# Design review: a minibinder against a DUF3347 domain-containing protein

The target was a DUF3347 domain-containing protein.

Target sequence: MRTITNFVITLAAVTLFAACSNPQKTAESNAHEGHSHAAGEGHAETTEKSVAAVSLKDDKLNAVYQHYVHLTNALVKGDVAEAKVAANAIELGAKDLANGASLASSVAKIGSAADVDAQRIAYAELSTNFIERVKASGLSSGEVYVDYCPMALNDKGASWLSNQKEIKNPYFGENMLACGEVKETIK

Starting binder: QEEDRREKERQMRKFFRWIRRRIRRRGGMGEEDREIIREYYEYMKKKMKNNPRVEELFEEFLREN

The two are predicted to dock like this:
């Protein structure tokens, strides 16, 4: 008996069944209200719902942190070029931060990297620095989550920050999107 | 090589310890846990080029849970 094969098949079937568990509930009413904004399921990633109003007390750090969020999303997608754009924005903003050279060093590596795997290595360094800075700043609104995946970077483990509890792993992207857990909540 | 295989087996066993602790903390295996296990299984199958050892180790893990 191949338990893992059944486990994989069952999970896929359950997920699909959950999506279809409401066929009689008049898909038209769902599709109907779906049209009301809803293309907006993409909004689950737009951050308005779960992450409303994350703001850091340090204004300069807060501005740079928005580019860190952009970078994280680029790495979730595995988009090397978008990650470079976000990294360049962080590098520029780091000039206004105390001891900003440490951030600038990490993001320069992202900007010059040949592939997403090299970007993710440097991103782990950057994330450690950002976690320390966000904790030191504190938040004026919202919550920020410190996430951790022990499998990242060849099992070395790596952390990152997220404005939402849902795990979207930037070290693996689609290859292992759900890997991780919230280790700490910064309020 | 044999060293690489042993390293991959150690990685899988580290994952099993981590996911088991996570499941205990959460009061049982939920949908998020199942998704993580599925993703890691597929990842390791690719990484080890479908070496049957991957299925064997995951089967052992699932029998205990």
């Amino acid at each position: 008996m191949r338990t893992i094969t059944n486990f994989v098949i069952t999970l896929a079937a359950v997920t699909l069944f959950a999506a279809c568990s409401n066929p009689q509930k008049t898909a038209e009413s769902n599709a109907h209200e779906g049209h009301s904004h809803a293309a907006g399921e993409g909004h689950a990633e737009t951050t308005e719902k779960s992450v409303a109003a994350v703001s850091l007390k340090d204004d300069k750090l807060n501005a740079v942190y928005q580019h860190y969020v952009h970078l994280t999303n680029a790495l979730v997608k595995g988009d090397v070029a978008e990650a470079k754009v976000a990294a360049n924005a962080i590098e520029l903003g780091a000039k206004d931060l105390a001891n900003g050279a440490s951030l600038a060093s990490s993001v320069a590596k992202i900007g010059s990297a040949a592939d997403v795997d090299a970007q993710r290595i440097a991103y782990a360094e950057l994330s450690t620095n950002f976690i320390e800075r966000v904790k030191a700043s504190g938040l004026s609104s919202g919550e920020v989550y410190v996430d951790y995946c022990p499998m990242a970077l060849n099992d070395k483990g790596a952390s990152w920050l997220s404005n939402q509890k849902e795990i979207k792993n930037p070290y693996f992207g689609e290859n292992m999107l759900a890997c991780g857990e919230v280790k700490e909540t910064i309020k | 090589q044999e060293e690489d295989r042993r390293e991959k087996e150690r990685q899988m066993r580290k994952f099993f310890r981590w996911i088991r602790r996570r499941i205990r903390r959460r009061g049982g295996m939920g949908e998020e846990d199942r998704e993580i296990i599925r993703e890691y299984y597929e990842y390791m199958k690719k990484k080890m080029k479908n070496n049957p050892r991957v299925e064997e180790l995951f089967e052992e893990f699932l029998r205990e849970n």

All structures and binding outcomes described here were predicted by computation, and none was measured.

## Helix 1 and the binder's periphery

The first variant carried D4R, at a helix 1 aspartate with no steady hold on the target. It came out ahead of the start in the prediction and became the template, the design to build on and beat. Arg4 made no lasting contact either, and binder Glu59 lost its backbone hydrogen bonds to target Thr3 and Ile4, so the contacts did not explain the gain.

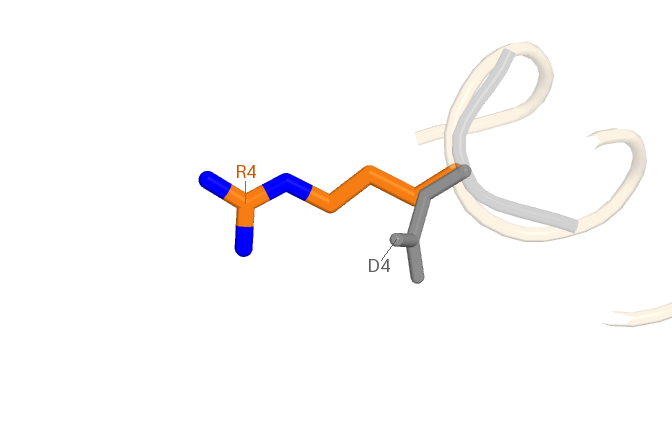
D4R, with the old side chain gray and the new one orange; target residues, blue in close-ups, were too distant to draw. The close-ups each come from a single predicted structure, whose polar contacts are dashed; the discussion ignores those that don't recur across predictions.

F15L changed a helix 1 phenylalanine that rested against target Met151. This variant underperformed the template in silico. Leu15 still met Met151, while the binder shifted and its Gln11 gained a hydrogen bond to target Asp155. The smaller leucine may have fitted less well among these particular neighbors.

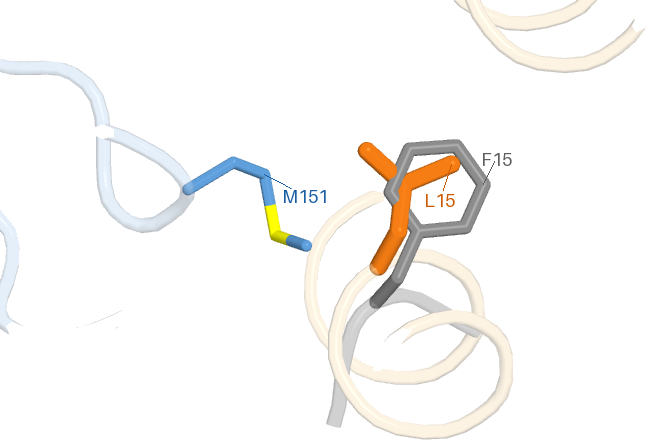
F15L beside target Met151.

Next came N50D in a loop and E60K in helix 3, where neither original residue engaged the target. The pair came out behind in the prediction. Neither replacement engaged it either, leaving no evident cause at the interface.

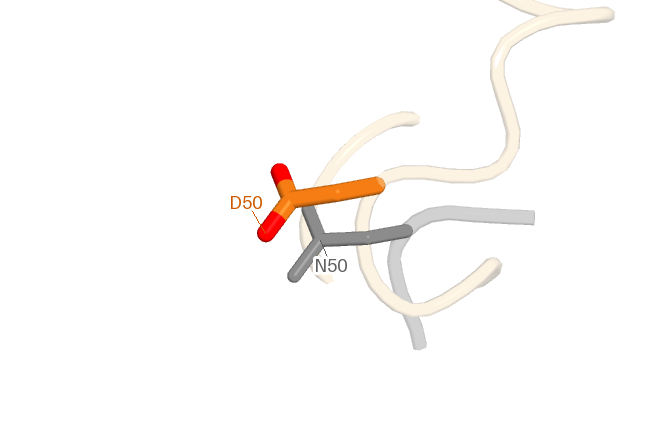
N50D, with no target residue near enough to draw.

## Around target Met151 and Met176

F15L returned alongside Y40G. Binder Phe15 had touched target Met151, and Tyr40 in helix 2 had lain against both Met151 and Met176. The combination outperformed the template in silico and replaced it.

Leu15 stayed on Met151, and Gly40 only grazed Met176. In the shifted pose, binder Lys14 reached target Pro150, Trp18 reached target Cys179, and Gln11 hydrogen-bonded to target Asp155. Since F15L alone had fallen behind, Y40G made the difference, at least alongside Leu15. Removing the bulky ring probably let helix 1 settle better against the target's loops.

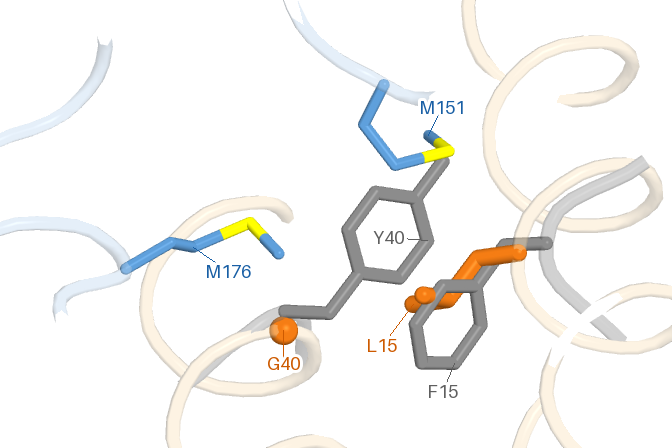
Y40G and F15L with target Met151 and Met176.

M44L altered a helix 2 methionine that stood clear of the target. The prediction put it behind the template. Leu44 also stood clear, so any cost may have lain in the binder's own packing.

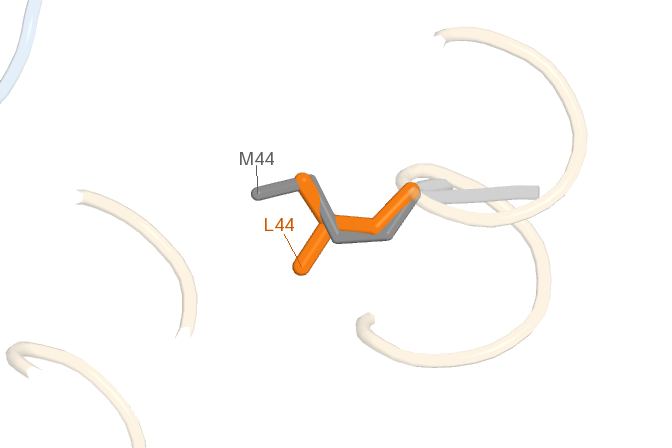
M44L, with no target residue within drawing range.

E7R reversed the charge of a helix 1 glutamate that lacked a steady target partner. The variant came out about level in the prediction and was not kept. Arg7 found no partner either, consistent with a position tolerant of both charges.

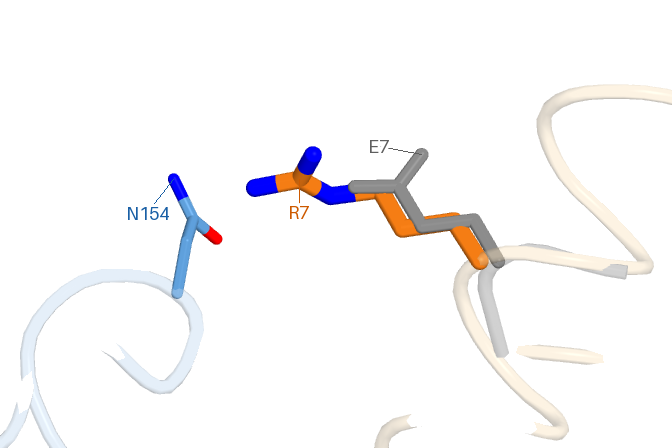
E7R and target Asn154.

## Along target Asn175 to Glu181

One variant combined R25E, I36L, K46D and E59K. Binder Arg25 had formed a salt bridge with target Glu181, Ile36 had sat on target Ala178, Lys46 had brushed target Asn175, and Glu59 had touched target Thr3 and Ile4. It came out far behind in the prediction.

Leu36 spread over target Met176, Ala178 and Cys179, but the other new residues made no steady contact. Hydrogen bonds from binder Gln11 to target Asp155 and from binder Trp18 to Glu181 also vanished. Placing an acid near Glu181 was a plausible cause, though no swap was isolated.

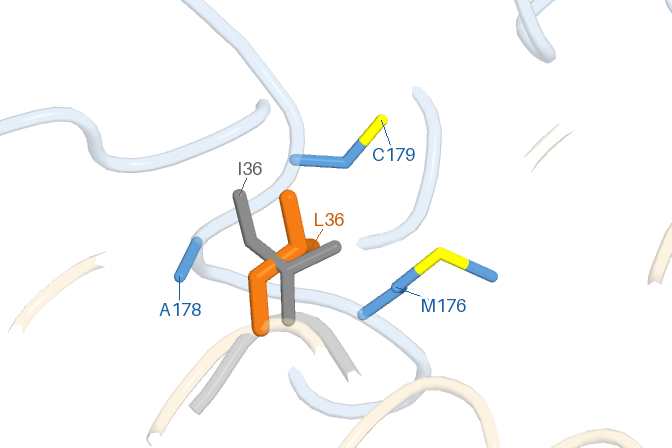
I36L with target Met176, Ala178 and Cys179.

Another set comprised L15A, R22A, E31D and E55D. Binder Arg22 had hydrogen-bonded to the backbone of target Gly180 and paired with Glu181. Binder Leu15 and Glu55 had leaned on target Met151 and Ile4, respectively, and Glu31 had skimmed target Leu11. The variant underperformed by a wide margin in silico. It could not be placed reliably on the target. Losing the arginine's polar anchor and the leucine's hydrophobic surface may both have contributed.

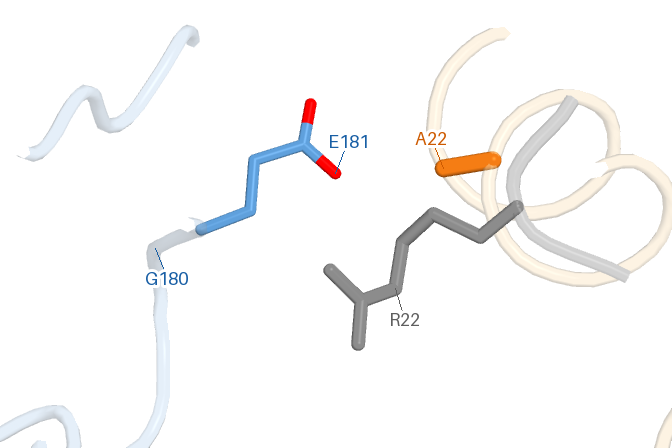
R22A with target Gly180 and Glu181, the variant laid onto the template's pose.

E39R replaced a helix 2 glutamate that lay along target Met176, Leu177 and Ala178 and hydrogen-bonded to the backbone of the latter two. On its own, this swap came out far behind in the prediction, and no dependable pose emerged. A carboxylate can accept hydrogen bonds from backbone amides, whereas arginine's side chain is a donor, so the swap probably removed an anchor on this loop.

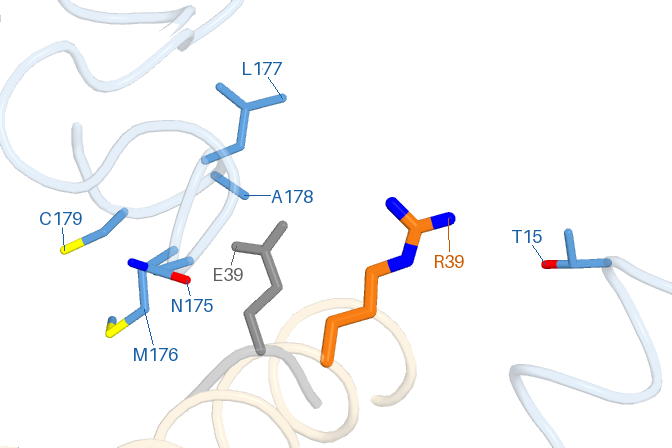
E39R with target Thr15 and Asn175 through Cys179, the variant laid onto the template's pose.

## The target loop from Pro150 to Asp155

Q1M and Q11K were made together. Binder Gln1 had been free of the target, while Gln11 had touched target Met151 and hydrogen-bonded to Asp155. In silico, the pair underperformed badly. Lys11 still touched Asp155 but bonded to target Asn154 instead, and as the binder moved, helix 2 lost contacts with target Phe7 and Val8. Lysine may have suited the local geometry poorly despite its complementary charge, although Q1M could not be excluded.

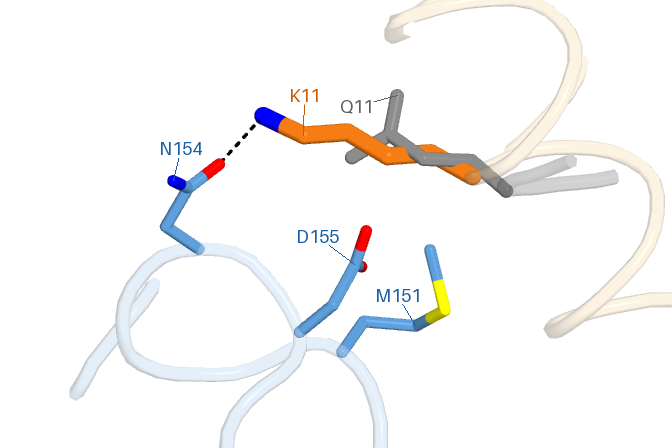
Q11K with target Met151, Asn154 and Asp155.

K14F came with R34L, E59T and L62Y. Binder Lys14 had nestled against target Pro150, Met151 and Asp155, hydrogen-bonding to the backbone of Pro150 and Asp155. Binder Arg34, Glu59 and Leu62 had together covered target Thr3, Ile4, Phe7 and Leu11. This variant came out behind in the prediction.

Phe14 kept the packing, but its ring could not donate those hydrogen bonds. The pose shifted, and the other three positions let go of the target's N-terminal segment. Either loss might have accounted for the result.

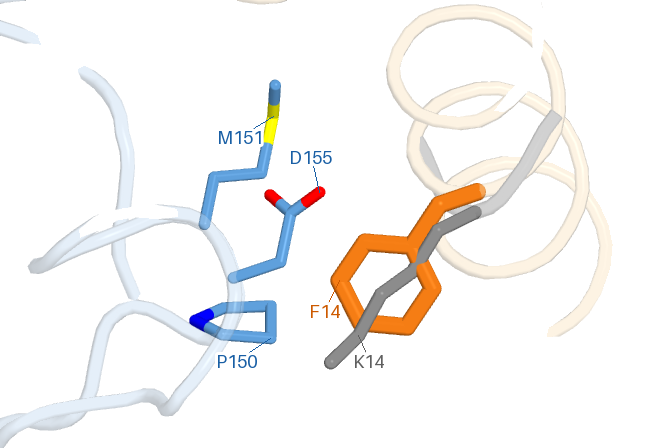
K14F with target Pro150, Met151 and Asp155.

Q11K was then paired with I19M, changing the glutamine that met target Met151 and Asp155 and a helix 1 isoleucine without a target partner. The prediction placed the variant far behind, with no trustworthy pose. Suspicion of Lys11 grew, but I19M could also have contributed.

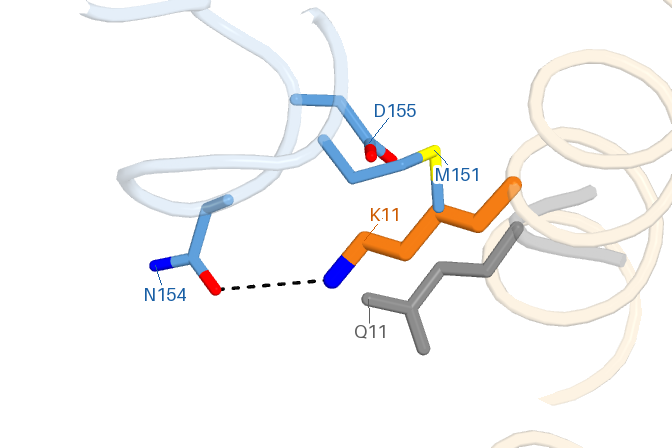
Q11K in this variant, with target Met151, Asn154 and Asp155.

## The flanks of helices 1 and 2

F16M, G30T, E32A and E35K were introduced at once. Of the original residues, only Glu35 in helix 2 had steadily touched the target, at Ala178. The variant outperformed the template in silico and took its place.

Lys35 stayed on Ala178, and the other new residues remained off the interface. The binder shifted, bringing its Ile36 onto target Cys179 and its Lys46 into a hydrogen bond with target Asn175. Binder Trp18 stopped packing against target Glu181, and Arg34 left target Phe7 and Leu11. Better seating of helix 2 may have outweighed those losses, but no single swap could be credited.

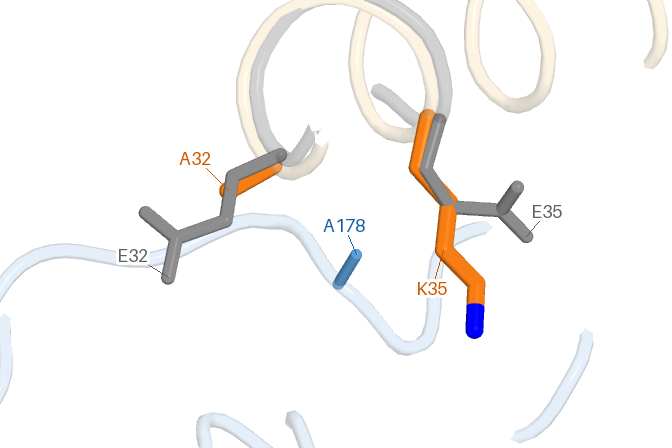
E35K and E32A with target Ala178.

I19M was also combined with the loop swap N51K, both at positions lacking stable target contacts. Together they came out far behind in the prediction. Neither new residue engaged the target, and binder Trp18 lost touch with target Cys179, which hardly explained so large a drop. Both I19M variants fared poorly, hinting that Ile19 supported the binder's fold, though the swap was never tested alone.

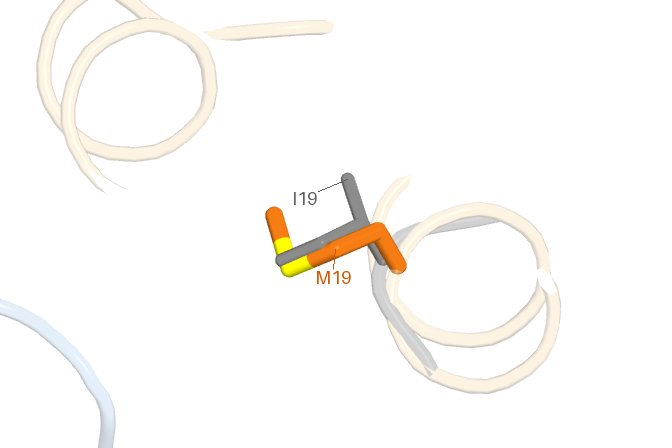
I19M, with the template laid onto the new pose and no target residue close enough to draw.

A further variant held Q1M, Q11R, R26N and I37L. Binder Gln11 had hydrogen-bonded to target Asp155 and Arg26 had just reached target Glu181, while Gln1 and Ile37 had no steady partners. It underperformed in silico.

Arg11 formed a salt bridge with Asp155 and bonded to the backbone of target Met151, and binder Trp18 regained its packing against Glu181. The other new residues made no lasting contact. The added interactions did not explain the decline, which any of the swaps might have caused.

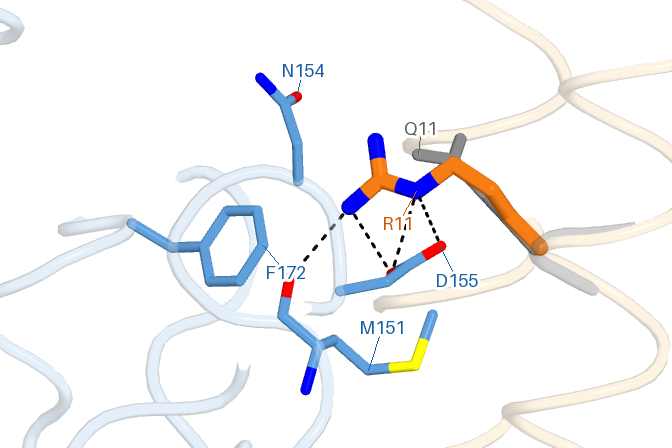
Q11R with target Met151, Asn154, Asp155 and Phe172, the template laid onto the new pose.

## The interface as a whole

The best design carried D4R, F15L, F16M, G30T, E32A, E35K and Y40G. It came out far ahead of the start in the prediction, with a confidently modelled interface.

Final binder: QEERRREKERQMRKLMRWIRRRIRRRGGMTEADRKIIREGYEYMKKKMKNNPRVEELFEEFLREN

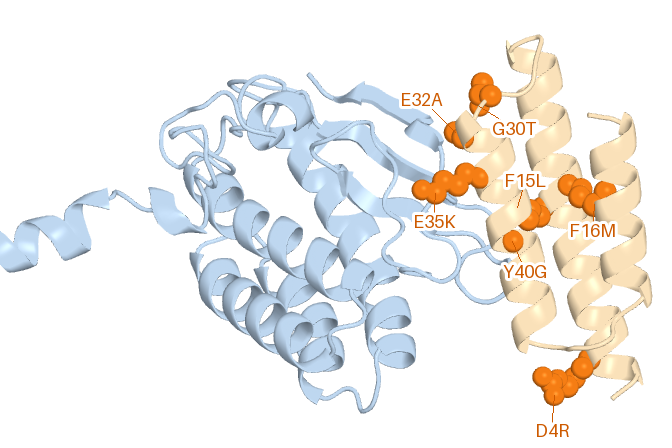
The final complex, with the target pale blue, the binder pale orange and side chains that differ from the start as orange spheres.

The predictions favored a binder that gripped the target's Pro150 to Asp155 and Phe172 to Glu181 stretches; the best design kept no steady contact with the N-terminal segment. On binder helix 1, that meant glutamine at 11 for target Asp155, lysine at 14 to donate hydrogen bonds to the target backbone, and leucine at 15 on target Met151. Binder Trp18, never varied, laid its broad ring over target Pro150, Cys179 and Gly180, while arginines at 22 and 25 complemented target Glu181.

On helix 2, the clearest preferences were glutamate at 39 for the backbone of target Leu177 and Ala178, and glycine over tyrosine at 40 when paired with Leu15. Binder Lys35 and Ile36 covered target Ala178, the aromatic Tyr43 met target Phe172 and Met176, and Lys46 bonded to target Asn175.

The predictions disfavored E39R, M44L, and F15L with Tyr40 still present. On the weaker evidence of combined swaps, they also argued against basic residues at 11, phenylalanine at 14, methionine at 19, and removing the positive charge at 22 or 25.